Fitting a minibinder to a strand edge on a TY-Chap domain

An exposed strand edge poses a double chemical problem: its backbone needs hydrogen-bond partners in register, while the mixed hydrophobic and polar side chains around it need suitable neighbours. Here the edge lies beside a helix in the TY-Chap central domain-containing protein of Corynebacterium phoceense. All the structures and binding outcomes below come from computation, and none has been measured.

Target sequence: MSNILEIKDKVQRWLMEDKNTGQVSLLPDGYRIINGNVPVHITFEERDGEDPYVLIRITALTVWDAPMTPESQAWLLEHNNDYIFGRFAIHTAHNDKLDRDVTAVLVEHLILGDTVDPDEFLNALYTVAIAGDSFDDEFIAQFGGEHYIDD

Starting binder sequence: MKRYFLIAESEEILEYPNISLSSDDDIYRGYVYDDNGNIAIFDSKKEAFDFIEEELSYYFETSPTFIVDIIPDN

The predicted pose of the binder on its target:
Amino acid sequence: MSNILEIKDKVQRWLMEDKNTGQVSLLPDGYRIINGNVPVHITFEERDGEDPYVLIRITALTVWDAPMTPESQAWLLEHNNDYIFGRFAIHTAHNDKLDRDVTAVLVEHLILGDTVDPDEFLNALYTVAIAGDSFDDEFIAQFGGEHYIDD
Amino acid sequence: MKRYFLIAESEEILEYPNISLSSDDDIYRGYVYDDNGNIAIFDSKKEAFDFIEEELSYYFETSPTFIVDIIPDN
């Protein structure tokens, strides 16, 4: 039996008590904060097996409809270690309204929820948030794509 | 010092006594109200979270698109 509810309760408490957060959203599967043009999602995954555990996933929605060219892909690879927490992830899916594929660039960080403390969580959260907001401006200016949140 | 208010959002029409949702292109959005018909205001994020758990938790269990924003009131 997983302790996912206990881990969610801890994270919720840390978000409630942290004075640096402004807007916080409650979603069915976790939480969201906003940093500039970047929504940052906090979700929880129970992992099965002999010793089940919970992962905390921090995901900054960084560039929507990102052009995937040799140049933009090389840029992502080159900058993938710029921040202590957070690595690029690419998600391509068919968009029904546009009737074509759309590629999202994300900055993600995974934390083992069973052992995390508030400093590790908040540092990772804000580092991912800062990275996403910095990378979205840099990527979009050079290659195109759109912010997730309009100005 | 800071006060907070709540916005509820959903892709579905929801009936709830303290929410007045209006349609905006597939999204229903509106303020959360108190028992007196005023916009609910909280003195802390903790109070807002507690309210959401006590009054709105059912919608998180039944609506995959239900979102509540805790927004600072400047």
């Amino acid at each position: 039996m997983s302790n996912i509810l206990e881990i969610k309760d801890k994270v919720q408490r840390w978000l409630m008590e942290d004075k640096n957060t402004g807007q916080v959203s409650l979603l069915p599967d976790g939480y969201r904060i906003i940093n500039g043009n970047v929504p940052v999602h906090i979700t929880f995954e129970e992992r099965d097996g002999e010793d089940p555990y919970v992962l905390i996933r921090i995901t900054a929605l960084t560039v929507w409809d990102a052009p995937m060219t040799p140049e933009s892909q090389a840029w992502l690879l080159e900058h993938n270690n710029d921040y202590i927490f957070g690595r690029f992830a690419i998600h391509t899916a068919h968009n029904d309204k546009l009737d074509r594929d759309v590629t999202a660039v994300l900055v993600e960080h995974l934390i083992l929820g069973d052992t995390v403390d508030p400093d590790e969580f908040l540092n990772a959260l804000y580092t991912v948030a800062i990275a996403g907001d910095s990378f979205d401006d840099e990527f979009i200016a050079q290659f195109g794509g759109e912010h997730y949140i309009d100005d | 010092m800071k006060r907070y208010f709540l916005i509820a959002e959903s892709e579905e029409i929801l009936e709830y006594p303290n929410i007045s949702l209006s349609s905006d292109d597939d999204i229903y959005r509106g303020y959360v109200y108190d028992d007196n018909g005023n916009i609910a205001i909280f003195d802390s994020k903790k109070e807002a979270f507690d309210f959401i758990e006590e009054e709105l938790s059912y919608y998180f269990e039944t609506s995959p698109t239900f979102i509540v924003d805790i927004i600072p009131d400047n």

The 74-residue binder pairs its fourth strand with the target's edge, binder Val68 and Ile70 making backbone hydrogen bonds to target Leu26 and Val24. Its first helix covers target Met16 and Leu26. Each trial starts from the baseline, the best design so far.

In trial 1, Ile52Val/Ile71Val outperforms the starting design in silico. Binder residue 52, on the helix, still meets target Leu26, and residue 71, on the strand, still meets target Gln23. Binder Lys45 gains a hydrogen bond to the backbone of target Met16. Smaller side chains may let the surfaces settle together, though neither replacement can take sole credit. Both enter the baseline.

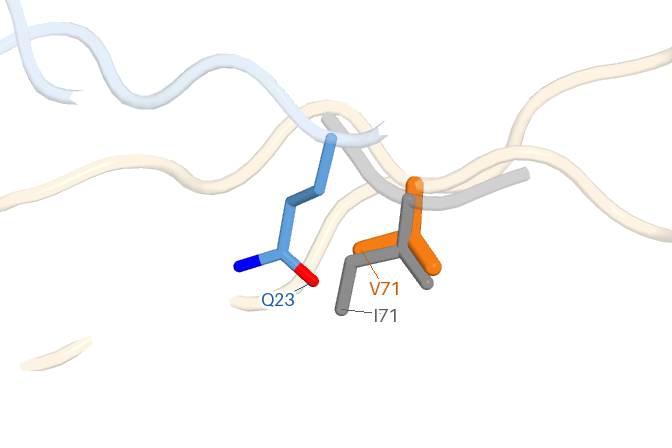
Ile71Val beside target Gln23, with the old side chain gray, the new one orange and the target blue. These views use one predicted model apiece and draw its polar contacts as dashes; the text follows the consensus of the predictions, so the two can differ.

Trial 2, Asp69Ala, sends computed binding sharply down. On the binder strand, the aspartate hydrogen-bonds to target Ser25 and forms a salt bridge with target Arg32. Alanine can do neither, which may explain why the variant cannot be placed reliably.

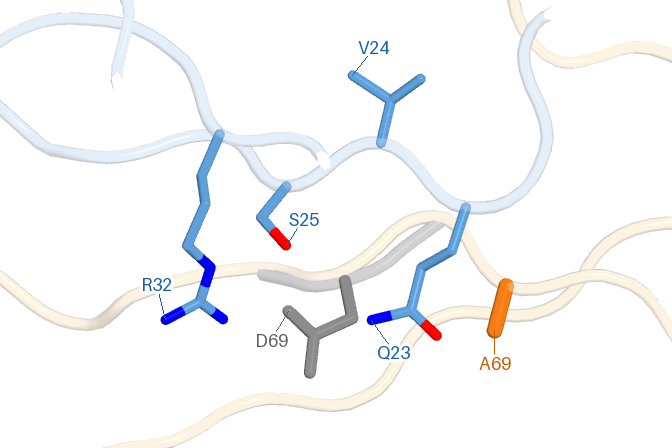
Asp69Ala laid onto the earlier pose, near target Ser25 and Arg32.

Phe60Glu/Val68Tyr, trial 3, scores below the baseline. The binder's Phe60 ring covers target Leu26, Leu27 and Pro28, whereas glutamate finds no stable partner. Tyrosine keeps the backbone bond to target Leu26 and adds packing there. Uncovering the hydrophobic patch is a plausible cost, although the replacements are not separated.

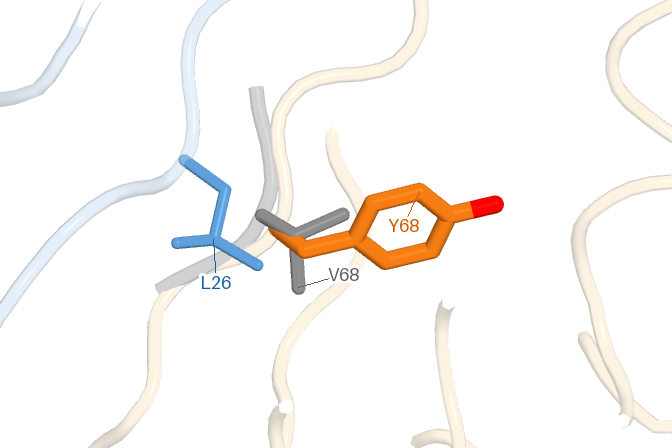
Val68Tyr beside target Leu26.

With Pro64Ala/Ile67Val in trial 4, computed binding goes down. Binder loop residue 64 only grazes the target in either form, but the pose shifts. Binder residue 67 moves from target Leu27 to Gln23, and binder Phe66 takes over from Val68 in pairing with target Leu26. Binder Asp69 also loses target Ser25. The strand appears to have slipped register.

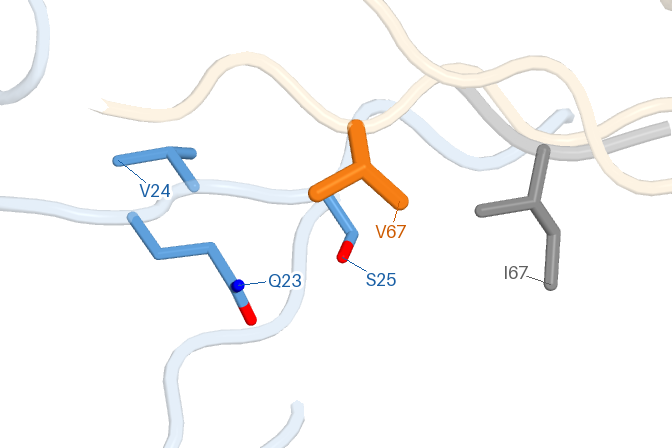
Ile67Val near target Gln23, Val24 and Ser25, with the old binder laid onto the new pose.

Trial 5, Lys46Leu/Ile67His, underperforms in silico. Like their predecessors, leucine lies against target Met16 and histidine against target Leu27. Contacts are traded elsewhere, with binder Glu9 losing a salt bridge to target Arg32, but they do not clearly explain the decline.

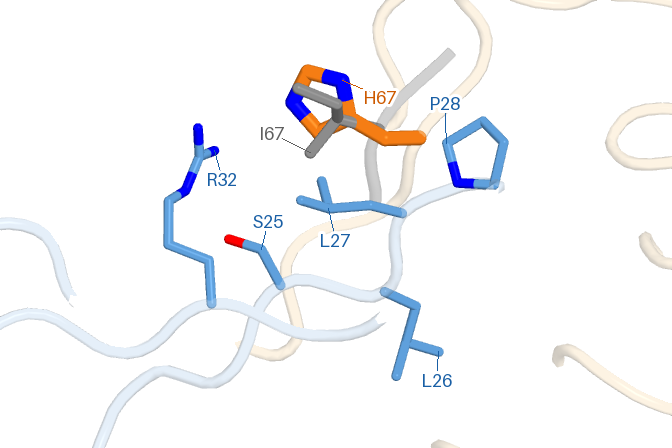
Ile67His among target Ser25, Leu26, Leu27, Pro28 and Arg32.

Ile67Gly in trial 6 leaves computed binding about level, and the baseline stays. Glycine gives up isoleucine's packing and merely brushes target Leu26 and Leu27, so that side chain seems to contribute little.

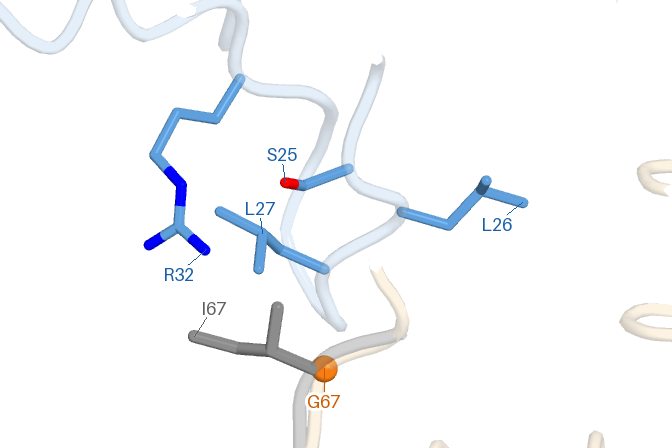
Ile67Gly near target Leu26 and Leu27.

Trial 7, Phe49Leu/Asp69Ser, scores alongside the baseline and is not kept. On the binder helix, leucine still reaches target Gln12, Met16 and Leu26, though no longer Val24. Serine loses the salt bridge to target Arg32 but retains the hydrogen bond to target Ser25. Set against alanine, this suggests that hydrogen bonding matters more than charge here, with the caveat that leucine could be compensating.

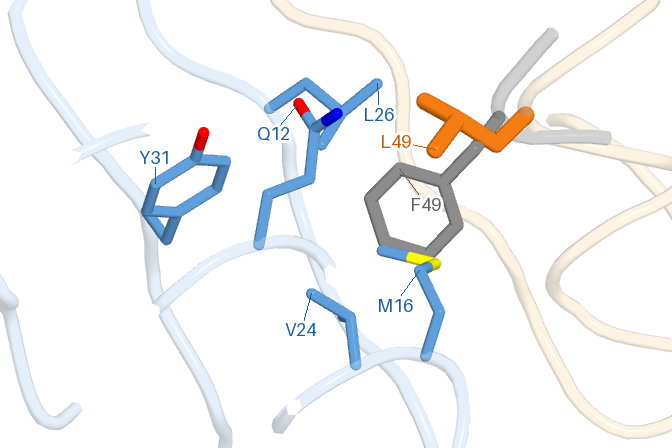
Phe49Leu facing target Gln12, Met16, Val24 and Leu26.

In trial 8, Phe49Val/Ile70Phe scores far below the baseline. No trustworthy complex emerges, leaving only the old contacts to reason from. Valine may be too short to span target Met16 and Leu26, or phenylalanine may crowd the spot where binder Ile70 pairs with target Val24.

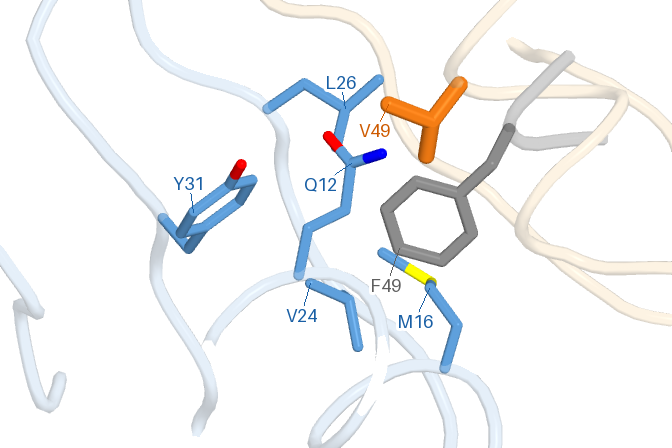
Phe49Val with target Gln12, Met16, Leu26 and Tyr31.

With Lys46Gln in trial 9, computed binding goes up. This binder helix residue still rests on target Met16 and now hydrogen-bonds to target Gln12. A neutral amide, able to donate and accept, probably suits that partner better than lysine does. Binder Lys45 switches a backbone bond from target Met16 to Thr21, and binder Glu9 loses target Arg32, but those shifts also occur in poorer variants. Gln46 joins the baseline.

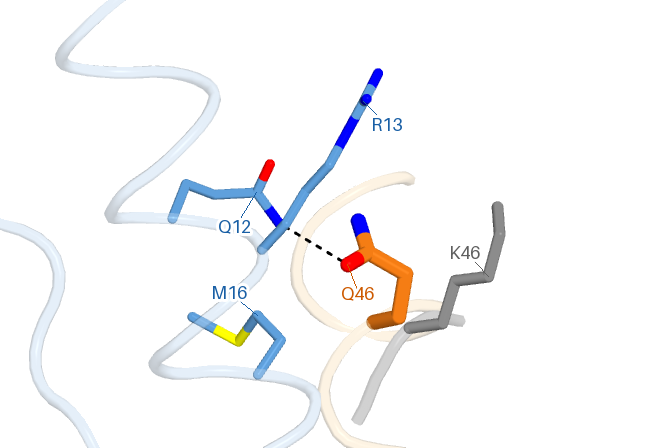
Lys46Gln beside target Gln12, Arg13 and Met16.

Trial 10, Phe49Tyr, makes no appreciable difference in silico and is set aside. The ring keeps its contacts with target Gln12, Met16 and Leu26, and the added hydroxyl gains no hydrogen bond to the target.

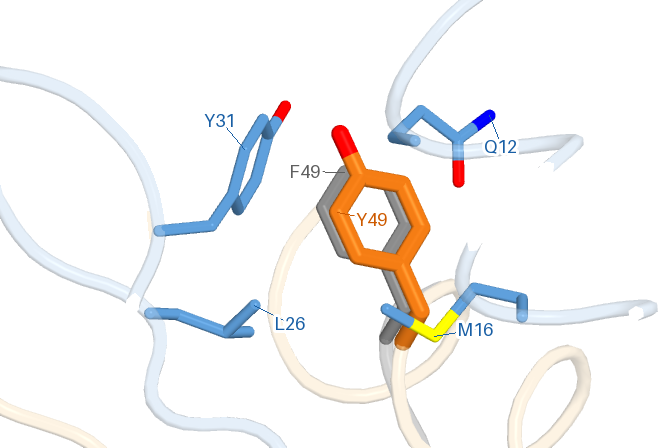
Phe49Tyr facing target Gln12, Met16, Leu26 and Tyr31.

Phe60Ile/Pro72Leu, trial 11, underperforms heavily in silico. The replacements disturb both ends of the interface, the binder's ring over target Leu26 to Pro28 and its proline against target Gly22 and Gln23. The resulting pose is uncertain, and either change could be responsible.

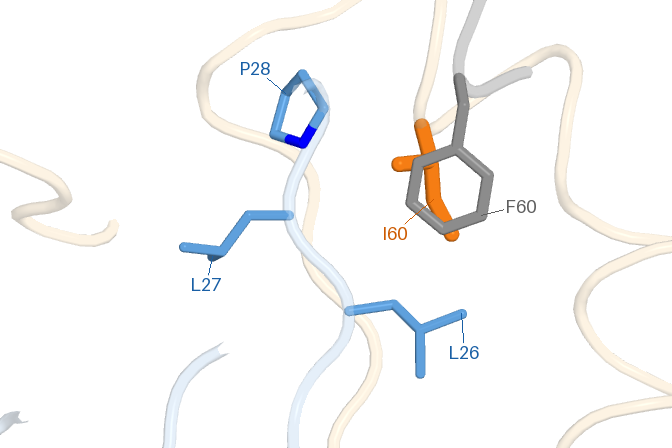
Phe60Ile with target Leu26, Leu27 and Pro28.

In trial 12, Ile67Val alone roughly ties the baseline in silico and is not adopted. Valine maintains the contact with target Leu27. This points to Pro64Ala, or the combination, as the cause of the slip in trial 4, perhaps through a looser loop, although the baseline has since changed.

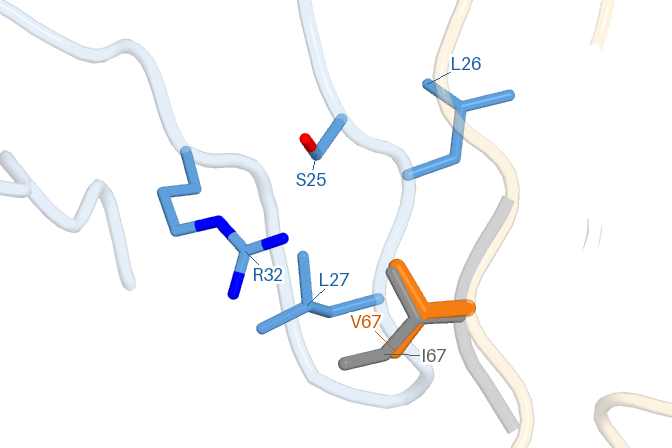
Ile67Val near target Ser25, Leu26, Leu27 and Arg32.

Ser63Asp in trial 13 holds computed binding steady and is left out. Either side chain on this binder loop only skims target Pro28, so the new charge apparently has little to engage.

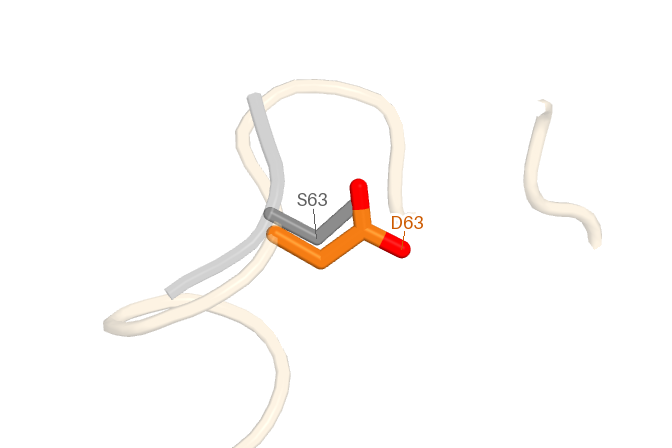
Ser63Asp, with no target residue close enough to draw.

Trial 14, Glu12Asp/Ile67Ser, scores about even with the baseline, which stands. Binder loop residue 12 has no lasting target contact before or after. Serine, like glycine, surrenders most of the contact with target Leu27 at no evident cost.

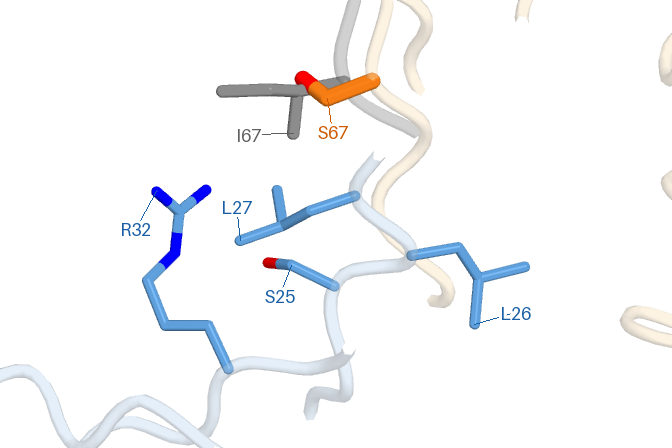
Ile67Ser near target Leu26 and Leu27.

With Phe60His/Ile67Val in trial 15, computed binding goes far down, and the binder has no dependable placement. Since Ile67Val alone is neutral on this baseline, histidine is the likely cause. Its smaller, polar ring is presumably a poor cover for target Leu26, Leu27 and Pro28, consistent with the declines in the variants carrying glutamate or isoleucine there.

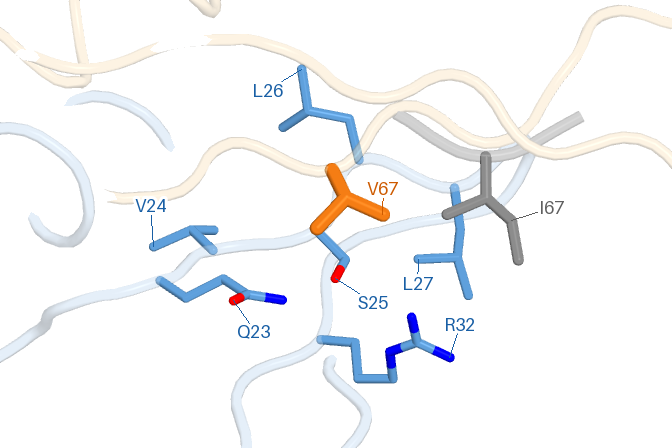
Ile67Val laid onto the earlier pose, near target Gln23 through Leu27 and Arg32.

Phe49Tyr/Ile67Ser, trial 16, performs much like the baseline in silico and is not retained. Tyrosine preserves the contacts with target Gln12, Met16 and Leu26, while serine hardly reaches target Leu27. Changes tolerated in separate trials remain tolerated together.

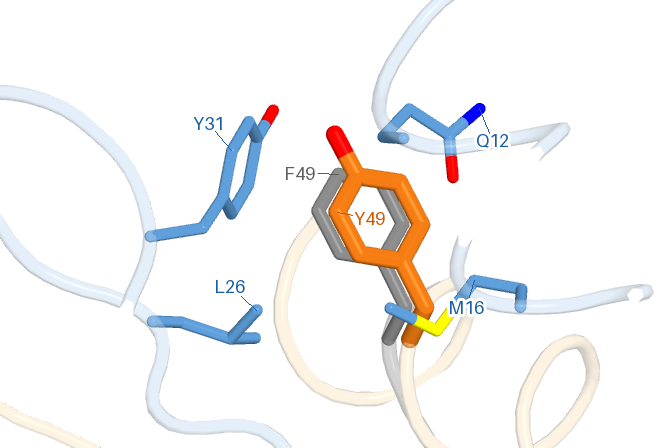
Phe49Tyr beside target Gln12, Met16 and Leu26.

In trial 17, Val52Ile scores far below the baseline. Valine sits against target Leu26, and restoring isoleucine leaves no convincing pose. The extra carbon may fit less well, in keeping with trial 1. Yet isoleucine makes that same contact in the starting design, so the contacts do not explain the size of the drop.

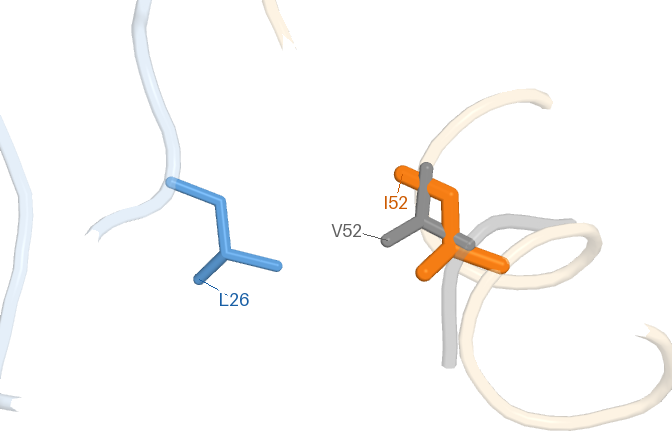
Val52Ile beside target Leu26.

Pro72Ile in trial 18 takes computed binding steeply down. The binder's proline lies against target Gly22 and Gln23, and without it the complex is poorly defined. Its compact ring and restrained backbone may suit this target loop better than a larger aliphatic chain, which would also fit the leucine variant in trial 11.

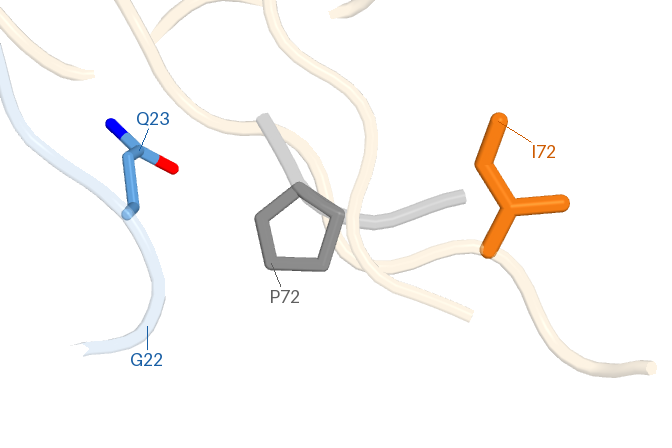
Pro72Ile laid onto the earlier pose, with target Gly22 and Gln23.

The best design is that of trial 9, carrying Lys46Gln/Ile52Val/Ile71Val, and its computed binding is far above that of the starting design.

Final binder sequence: MKRYFLIAESEEILEYPNISLSSDDDIYRGYVYDDNGNIAIFDSKQEAFDFVEEELSYYFETSPTFIVDIVPDN

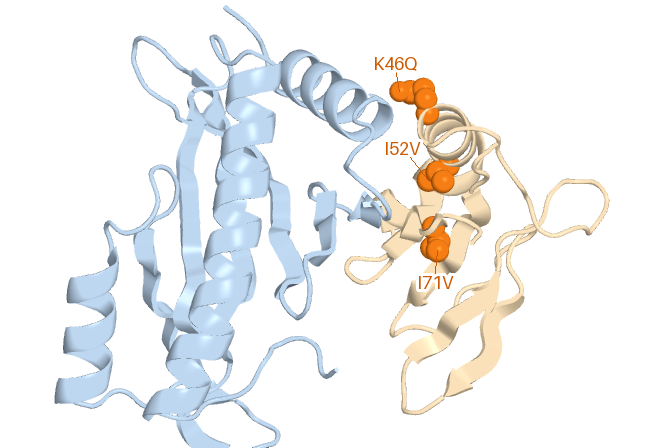
The final complex, with the target pale blue, the binder pale orange and the side chains changed from the start as orange spheres.

The predictions favor a binder strand held in register, with Val68 and Ile70 paired to the backbone of target Leu26 and Val24, and binder Pro72 against target Gly22 and Gln23. Binder position 69 appears to need a hydrogen-bonding side chain for target Ser25, such as aspartate or serine. Around target Leu26, they favor binder Phe60, Val52 and a sizeable hydrophobic group at 49, whether phenylalanine, tyrosine or leucine. At the target helix, they favor binder Gln46 bonding to target Gln12, while binder Lys45, never varied, bonds to the backbone of target Leu15, Asp18 and Thr21.

Binder position 67 accepts several smaller residues, and the changes tried at 12 and 63 matter little. The predictions argue against alanine at binder position 69, isoleucine at 52, and giving up Phe60 or Pro72. Less certainly, they also argue against losing binder Pro64 and against the combinations Phe49Val/Ile70Phe and Lys46Leu/Ile67His.